Redesigning a minibinder for a DUF2480 protein

The target was a DUF2480 domain-containing protein from Bacteroidota, possibly a single domain of it.

Target sequence: MEEIVNRVANSKLKTFNLEDLYPAGKREQIDISQWLTEGFILREKDFRDSLKNHDWSAYSDAYVALHCSTNAIVPAWAYMLVTTYLQPVAKKVVVGNLTDLETVLYTEKIETLDVSVYQDEYVIVKGCSNRPVPQNAYILLTQKLQSVVKSLMFGEACSSVPLYKSK

Starting minibinder sequence: GLSEEEQRELAREIIPRAEDLMRRLERVGHEMLYRSARRYRRLAREAVEHDLGAIDVQEGMMFVDIVEDILN

Folding the sequences together gives this model.
Amino acid sequence: MEEIVNRVANSKLKTFNLEDLYPAGKREQIDISQWLTEGFILREKDFRDSLKNHDWSAYSDAYVALHCSTNAIVPAWAYMLVTTYLQPVAKKVVVGNLTDLETVLYTEKIETLDVSVYQDEYVIVKGCSNRPVPQNAYILLTQKLQSVVKSLMFGEACSSVPLYKSK
Amino acid sequence: GLSEEEQRELAREIIPRAEDLMRRLERVGHEMLYRSARRYRRLAREAVEHDLGAIDVQEGMMFVDIVEDILN
Repeated sequence: MEEIVNRVANSKLKTFNLEDLYPAGKREQIDISQWLTEGFILREKDFRDSLKNHDWSAYSDAYVALHCSTNAIVPAWAYMLVTTYLQPVAKKVVVGNLTDLETVLYTEKIETLDVSVYQDEYVIVKGCSNRPVPQNAYILLTQKLQSVVKSLMFGEACSSVPLYKSK
Repeated sequence: GLSEEEQRELAREIIPRAEDLMRRLERVGHEMLYRSARRYRRLAREAVEHDLGAIDVQEGMMFVDIVEDILN
């Protein structure tokens, strides 16, 4: 009896867990400064030669973040050239740190997410602790859900916070 | 905004509604919402007795409204 009643209450409250959208696969970070003279100076011929000699197969099926750890001014074409080597082997290439990479991945997942199943539902978005879910994923999800849900709450292990209730 | 008197009056309303929700949520075994209802009851009691700033009464009212809709 209690189990059956608990199931009915749980079915009326729909849980959304952003960790379920986490794309499977390895993440890699590439520091452009490794191909800059003294870490700061882009010398085009040396840069191009370094890229030709680099082992790009290491990034097979990886999500890749490109960044420069030094204060070097790296022009867009240099990042574009690195990307031309990564495109045949990597799943995705983003300029920035690993957080920027996850933000792009989640933006794409949420942009194509079908939320019609949540129309007029009571939804609680679960806080995440096991995956690096970027803050912007929560914002994008909220924007998408708010137009269709009856109510929206945020939940963690010991508490829930109401965010929105439609009229 | 709400006056202090209005806030105190809403805090007083939240207490019995949260208590009712706690009984109902305990029966169905919904631990997360039960703990949340207990938290709002505690904060509302504190607001009535000592520090009105202990609770955002509009948040507390929204919580009880939502959970009552889920359970009713």

Nothing was measured experimentally, and all structures and binding effects are computational predictions.

Step 1 made the binder mutations p.Val28Thr and p.Met62Glu, which were predicted to diminish binding. Val28, in helix 1, had rested against the target's Val5 and Asn6, and Met62, in helix 3, against its Pro162 and Tyr164. The variant could not be placed reliably on the target. A charged glutamate may have suited those two rings poorly, though the threonine could also have contributed. The starting design remained the baseline, the best design so far and the parent of the next step.

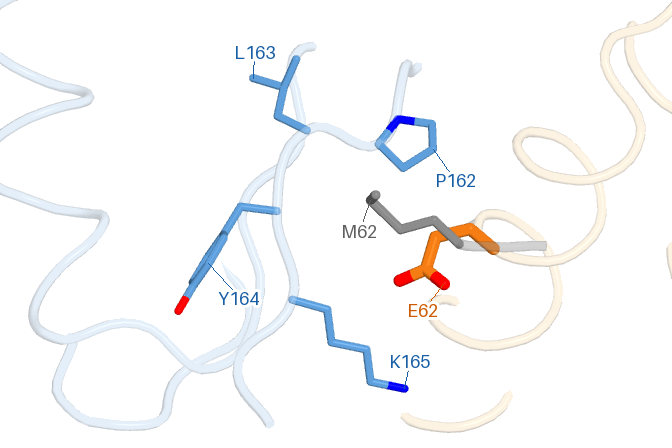
The binder's p.Met62Glu, with the old side chain in gray, the new one in orange and target Pro162, Leu163, Tyr164 and Lys165 in blue. In every panel, a dashed line is a polar contact in that particular model; a bond that most other predictions lack is treated as absent in the text.

Step 2 combined p.Arg27Met, p.Tyr40Leu and p.Phe63Tyr, leaving the design less likely to bind, by the model. Tyr40, in helix 2, had reached the target's Pro162, but the smaller leucine made no lasting contact. Tyr63 kept the phenylalanine's packing against target Met153 and Pro162 and added Ser160, while position 27 stayed peripheral. The binder's Asp65 also let go of target Lys165, so lost packing is a plausible cause. The mutations were dropped.

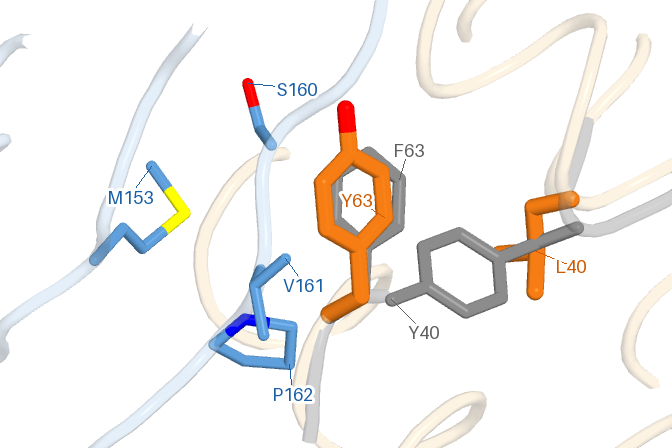
Mutations p.Phe63Tyr and p.Tyr40Leu with target Met153, Ser160, Val161 and Pro162.

In step 3, p.Leu33Gln, p.Arg35Met and p.Ile70Asp were predicted to diminish binding sharply and were discarded. Ile70 had sat against the target's Leu13 and Tyr122, Arg35 against its Cys158, and Leu33 had only grazed the surface. No dependable complex emerged afterward. Putting an aspartate against a greasy patch is a likely culprit, since a carboxylate gives up water reluctantly, but its effect was not isolated.

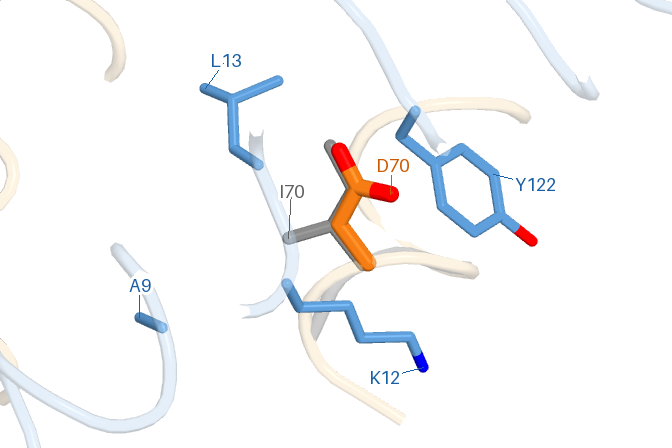
Mutation p.Ile70Asp, overlaid on the earlier pose, with target Ala9, Lys12, Leu13 and Tyr122.

Step 4 paired p.His30Asp with p.Arg35Ser and was predicted to boost binding. In the loop after helix 1, His30 had brushed the target's Asn10 and Leu13, whereas aspartate had no stable partner. Ser35 lay against target Cys158 as arginine had, suggesting that this contact did not need a long side chain. The binder's Met32 gained packing against target Ser160. These small shifts only partly explain the gain. Both mutations entered the baseline.

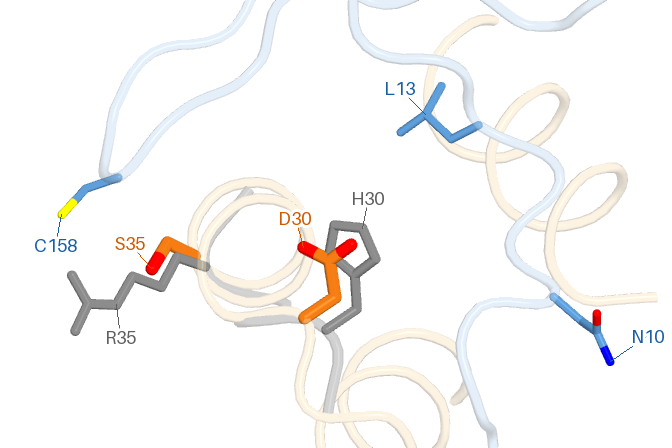
Mutations p.His30Asp and p.Arg35Ser with target Asn10, Leu13 and Cys158.

With p.Ser35Asp and p.Asp65Asn, the step 5 design was far less likely to bind, by the model. Ser35 had touched the target's Cys158 and Asp65 its Lys165, but the variant's position was uncertain. Asparagine removed a negative charge beside a lysine, while aspartate added one beside a fairly nonpolar cysteine. Either could have been costly, and neither was kept.

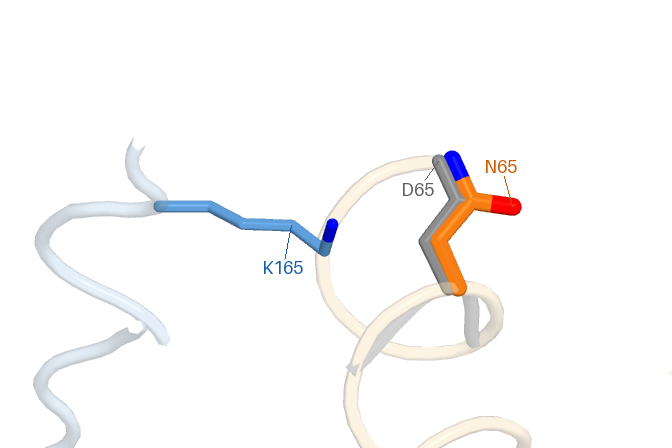
Mutation p.Asp65Asn, overlaid on the earlier pose, beside target Lys165.

Step 6 introduced p.Met62Ile and p.Ile66Ala, and predicted binding was greatly diminished. These residues sat a turn apart on helix 3, with Met62 covering the target's Pro162, Tyr164 and Lys165, and Ile66 its Ser151, Met153 and Lys165. The model found no convincing arrangement for the variant. Alanine probably left a gap over the target's strands, and branched isoleucine may have lacked methionine's reach. The baseline stood.

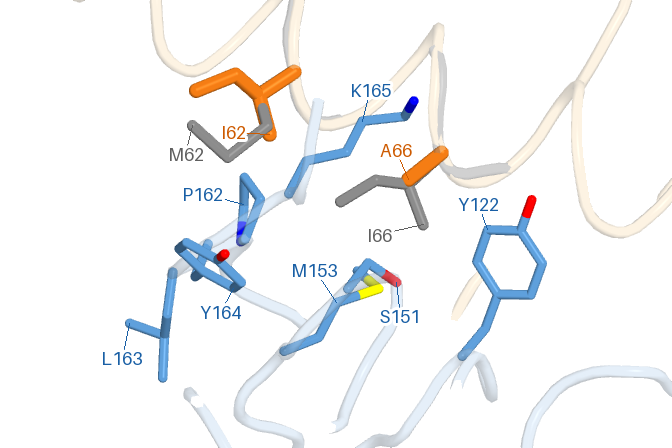
Mutations p.Ile66Ala and p.Met62Ile, overlaid on the earlier pose, with target Ser151, Met153, Pro162, Tyr164 and Lys165.

The mutations in step 7, p.Tyr40Val, p.Glu59Ser and p.Ile70Ala, made binding much less likely in the model. Tyr40 and Glu59 had both leaned on the target's Pro162, and Ile70 on its Leu13 and Tyr122. Every replacement was smaller, so the binder may have lost too much packing surface, although there was no trustworthy complex to confirm it. None was carried forward.

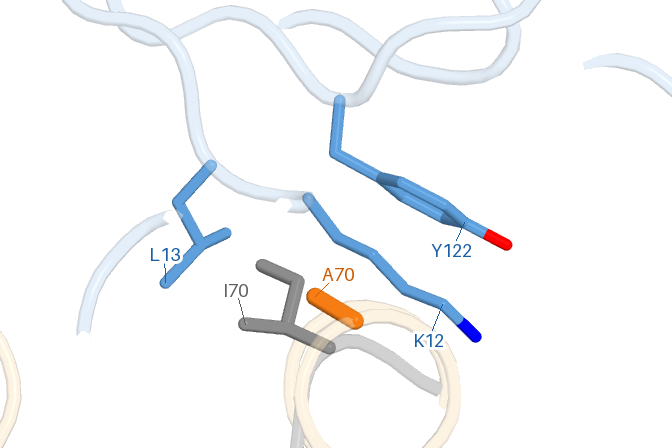
Mutation p.Ile70Ala with target Lys12, Leu13 and Tyr122.

Step 8 tried p.Leu33His, p.Phe63Pro and p.Asp69Gly, a set predicted to diminish binding severely. Asp69 had formed a salt bridge to the target's Lys165 and hydrogen bonds to its Tyr122 and, through the binder backbone, its Lys12. Phe63 had covered target Met153 and Pro162. The variant had no clear binding mode and was set aside. Besides removing those side chains, proline and glycine both tend to destabilize helices, so helix 3 itself may have suffered.

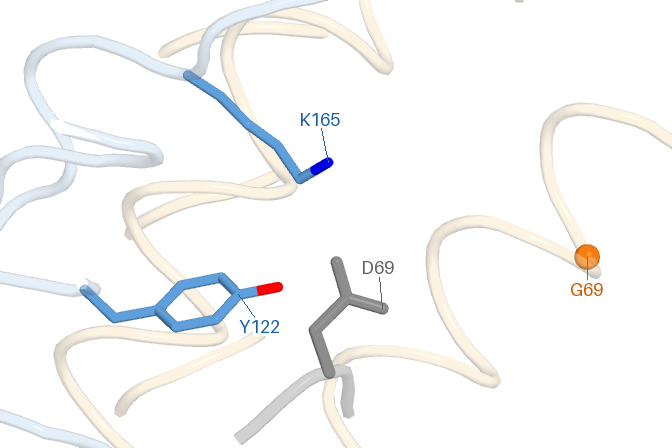
Mutation p.Asp69Gly, overlaid on the earlier pose, with target Tyr122 and Lys165.

After p.Arg27Val and p.Asp65Ile in step 9, the model judged the design far less likely to bind. Arg27 had made no persistent contact, while Asp65 had lain against the target's Lys165. The new contacts could not be read with confidence. Losing the acid beside that lysine would fit step 5, but valine and isoleucine also branch close to the backbone and may have fitted these helical sites badly. The baseline was unchanged.

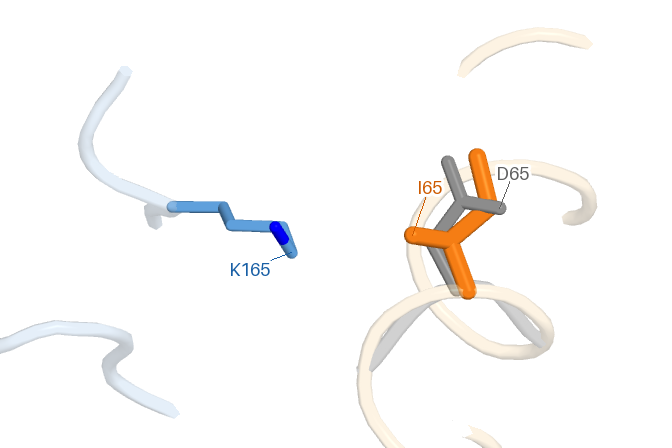
Mutation p.Asp65Ile, overlaid on the earlier pose, beside target Lys165.

Step 10 brought p.Glu59Leu and p.Ile66Leu, which were predicted to diminish binding by a wide margin and were not retained. Glu59 had met the target's Pro162, and Ile66 its Ser151, Met153 and Lys165, but the variant did not settle convincingly. Leucine is about as greasy as isoleucine, so shape may matter at position 66, unless the loss of glutamate was responsible.

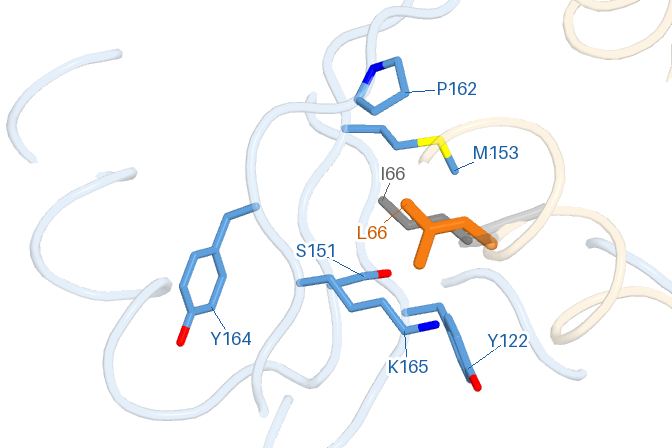
Mutation p.Ile66Leu with target Tyr122, Ser151, Met153, Pro162, Tyr164 and Lys165.

In step 11, p.Val28Asp and p.Glu59Ile lowered the modelled likelihood of binding. Val28 had no regular partner in this baseline, and aspartate only skimmed the target's Asn6. Ile59 preserved the contact with target Pro162. The losses lay elsewhere, as the binder's Met32 left target Ser159 and Ser160, and its Phe63 left target Met153. This suggested a shift in how the binder sat, and the pair was rejected.

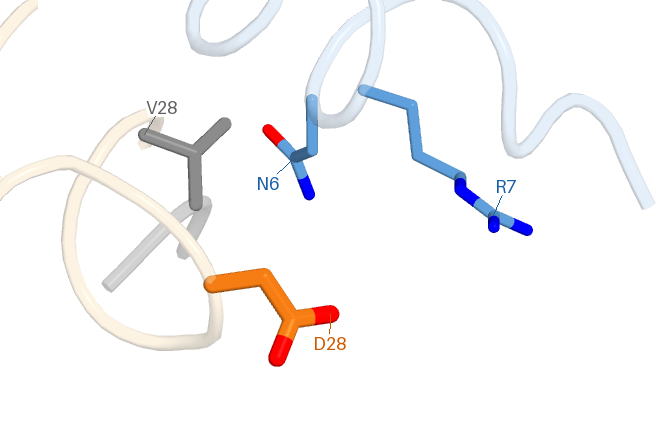
Mutation p.Val28Asp with target Asn6 and Arg7.

Step 12 combined p.Val28Glu, p.Met62Leu and p.Phe63Trp, together predicted to boost binding. Glu28, longer than the aspartate just tried, reached the target's Val8. Leu62 kept target Pro162 while giving up methionine's other contacts. Trp63 left target Met153, stayed on Pro162 and added a hydrogen bond to Ser160, something tryptophan's ring NH allows and phenylalanine's ring does not. The gains apparently outweighed the losses, which included the binder's Met32 against target Gly155 and its Asp65 against target Lys165. All three joined the baseline, with no way to apportion credit.

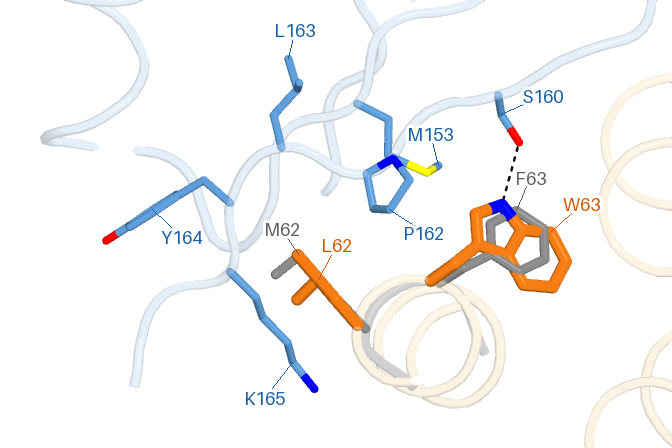
Mutations p.Met62Leu and p.Phe63Trp with target Met153, Ser160 and Pro162 through Lys165.

Step 13 made p.Gly29Glu, p.Glu31Arg and p.Ser36Ala, and the design was less likely to bind, by the model. Ser36 had hydrogen bonded to the backbone and side chain of the target's Ser160, which alanine merely brushed. Glu29 grazed target Arg7, Arg31 found no partner, and the binder's Asp69 lost its hydrogen bond to target Tyr122. The missing bonds, the loss of a flexible loop glycine and the charge reversal were all possible causes. The baseline held.

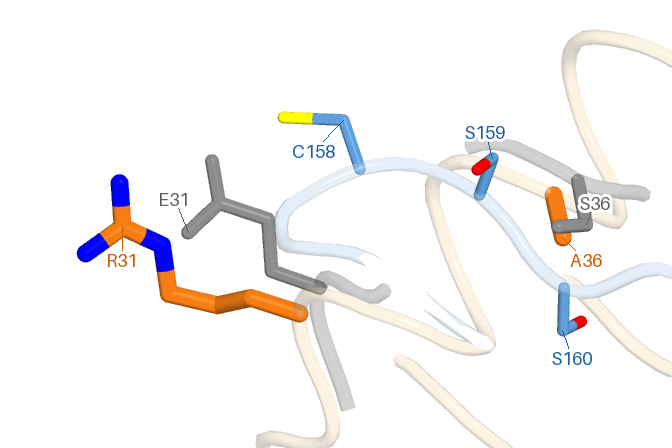
Mutations p.Ser36Ala and p.Glu31Arg with target Cys158, Ser159 and Ser160.

In step 14, p.Ser35Arg and p.Glu59Gly left predicted binding about the same. Arg35 touched the target's Cys158 as serine had, and Gly59 nearly lost target Pro162. The binder's Leu25 and Asp30 newly engaged target Val8, and Gly29 made a backbone hydrogen bond with target Arg7. In exchange, Met32 left target Ile124, Ser36 lost its bond to the backbone of target Ser160, and Asp69 lost its salt bridge. These changes may have cancelled out, and the baseline stayed as it was.

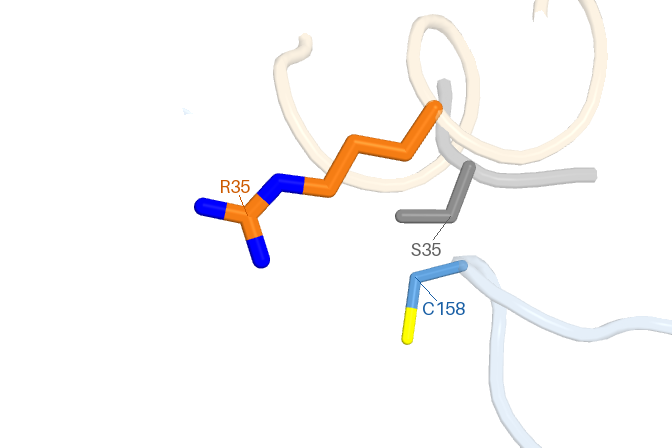
Mutation p.Ser35Arg beside target Cys158.

Step 15 paired p.Ser36Ala with p.Leu43Glu, making the design more likely to bind, by the model. Ala36 traded the hydrogen bonds to the target's Ser160 for packing against its Cys158, while position 43 had no steady contact before or after. The binder's Leu25 met target Val8, and Gly29 and Asp30 hydrogen bonded to the target backbone at Asn6 and Val8. Met32 left target Ile124, Ile70 left target Leu13, and Asp69 lost its salt bridge. Both mutations were kept. The same alanine had appeared in step 13, so the accompanying mutations evidently mattered, perhaps because the loop needed its glycine to approach the target.

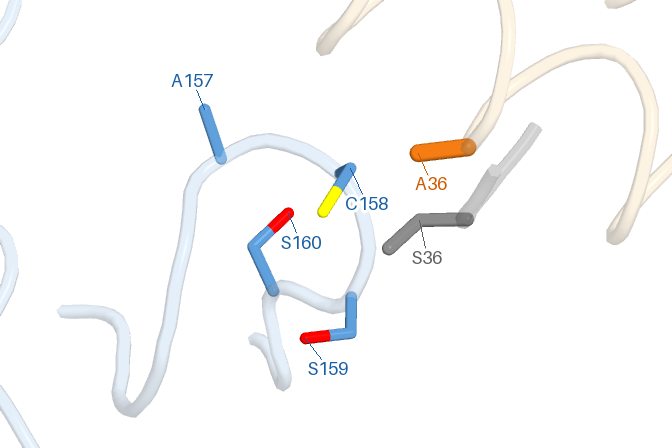
Mutation p.Ser36Ala with target Ala157, Cys158, Ser159 and Ser160.

Step 16 tried p.Arg39Lys and p.Tyr40Phe, which were predicted to diminish binding strongly and were dropped. Arg39 had lightly touched the target's Cys158 through Ser160, and Tyr40 its Ser160 and Pro162; neither replacement held a contact. The binder regained its packing against target Ile124 and the Asp69 salt bridge, but Leu25, Gly29 and Asp30 lost contacts with target Val8 and Asn6. Even these conservative swaps seem to have tipped the binder away from that segment.

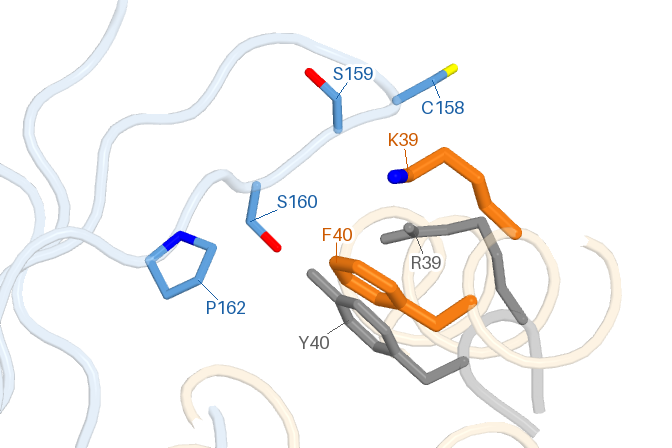
Mutations p.Arg39Lys and p.Tyr40Phe with target Cys158, Ser159, Ser160 and Pro162.

With p.Asp65Gln and p.Leu71Met in step 17, binding became far less likely in the model. Asp65 had rested against the target's Lys165 and Leu71 against its Val8, and the variant could not be positioned with any certainty. Removing the charge at position 65 was again a suspect, though methionine might also have fitted less snugly than leucine. Neither mutation was adopted.

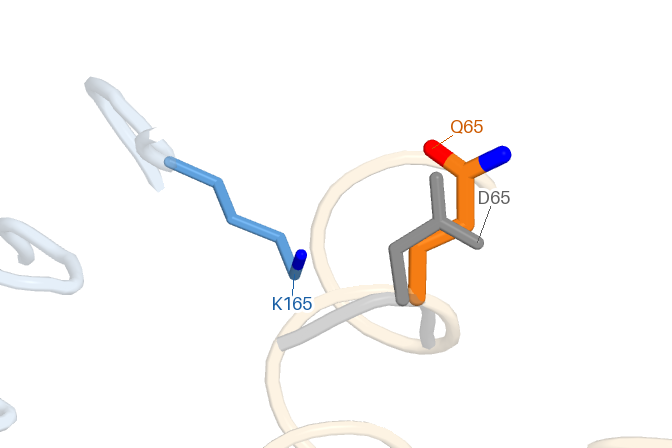
Mutation p.Asp65Gln, overlaid on the earlier pose, beside target Lys165.

Step 18 introduced p.Glu5Arg, p.Met32Asp and p.Ala36Ser, and was predicted to diminish binding. Ser36 hydrogen bonded along the target loop from Ala157 to Ser160, and Arg5 stayed out of contact. Asp32 kept target Ala157 and Cys158 but lost methionine's hold on Asn6, and the binder's Leu25, Gly29 and Asp30 lost contacts with target Val8 and Asn6. The new bonds apparently could not make up for this, and the baseline remained.

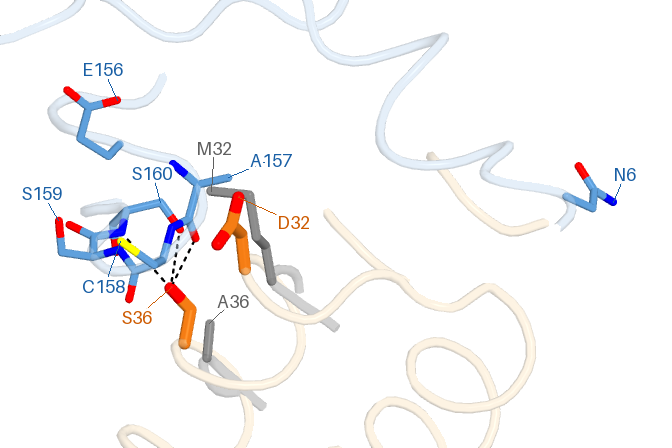
Mutations p.Met32Asp and p.Ala36Ser with target Asn6 and Glu156 through Ser160.

The best design overall came from step 15 and carried p.Val28Glu, p.His30Asp, p.Arg35Ser, p.Ser36Ala, p.Leu43Glu, p.Met62Leu and p.Phe63Trp. By the model, it was far more likely to bind than the starting design, and its interface was predicted with confidence.

Final sequence: GLSEEEQRELAREIIPRAEDLMRRLEREGDEMLYSAARRYRREAREAVEHDLGAIDVQEGMLWVDIVEDILN

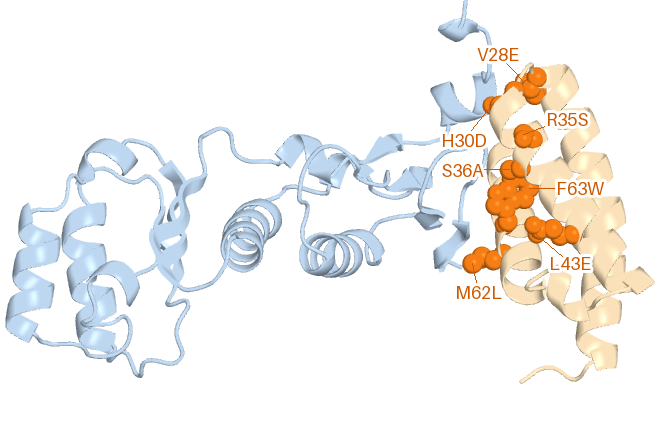
The whole final complex, with the target in pale blue, the binder in pale orange and side chains that differ from the start as orange spheres.

The predictions favored a binder that covered the target's strands with the hydrophobic face of helix 3. That meant Leu62 and Trp63 over target Pro162, with the tryptophan also bonding to Ser160, Ile66 against target Ser151 and Met153, and Ile70 against target Lys12 and Tyr122. Beside the target's Lys165, they favored aspartates at binder positions 65 and 69.

They also favored a grip on the target's Asn6, Val8 and Ala9, supplied by nonpolar Leu25, Met32, Leu33 and Leu71, the long side chain of Glu28, and hydrogen bonds from the Gly29 to Met32 stretch. A small Ala36 suited target Cys158 in that setting, with Arg39 and Tyr40 best left alone.

The changes to avoid, as far as combined mutations could show, were acids at binder positions 32, 62 or 70, smaller side chains at 66 or 70, loss of the charge at 65, and helix breakers in helix 3. Extra hydrogen bonds to the target's loop were not favored when they came at the cost of contacts with its Asn6 and Val8.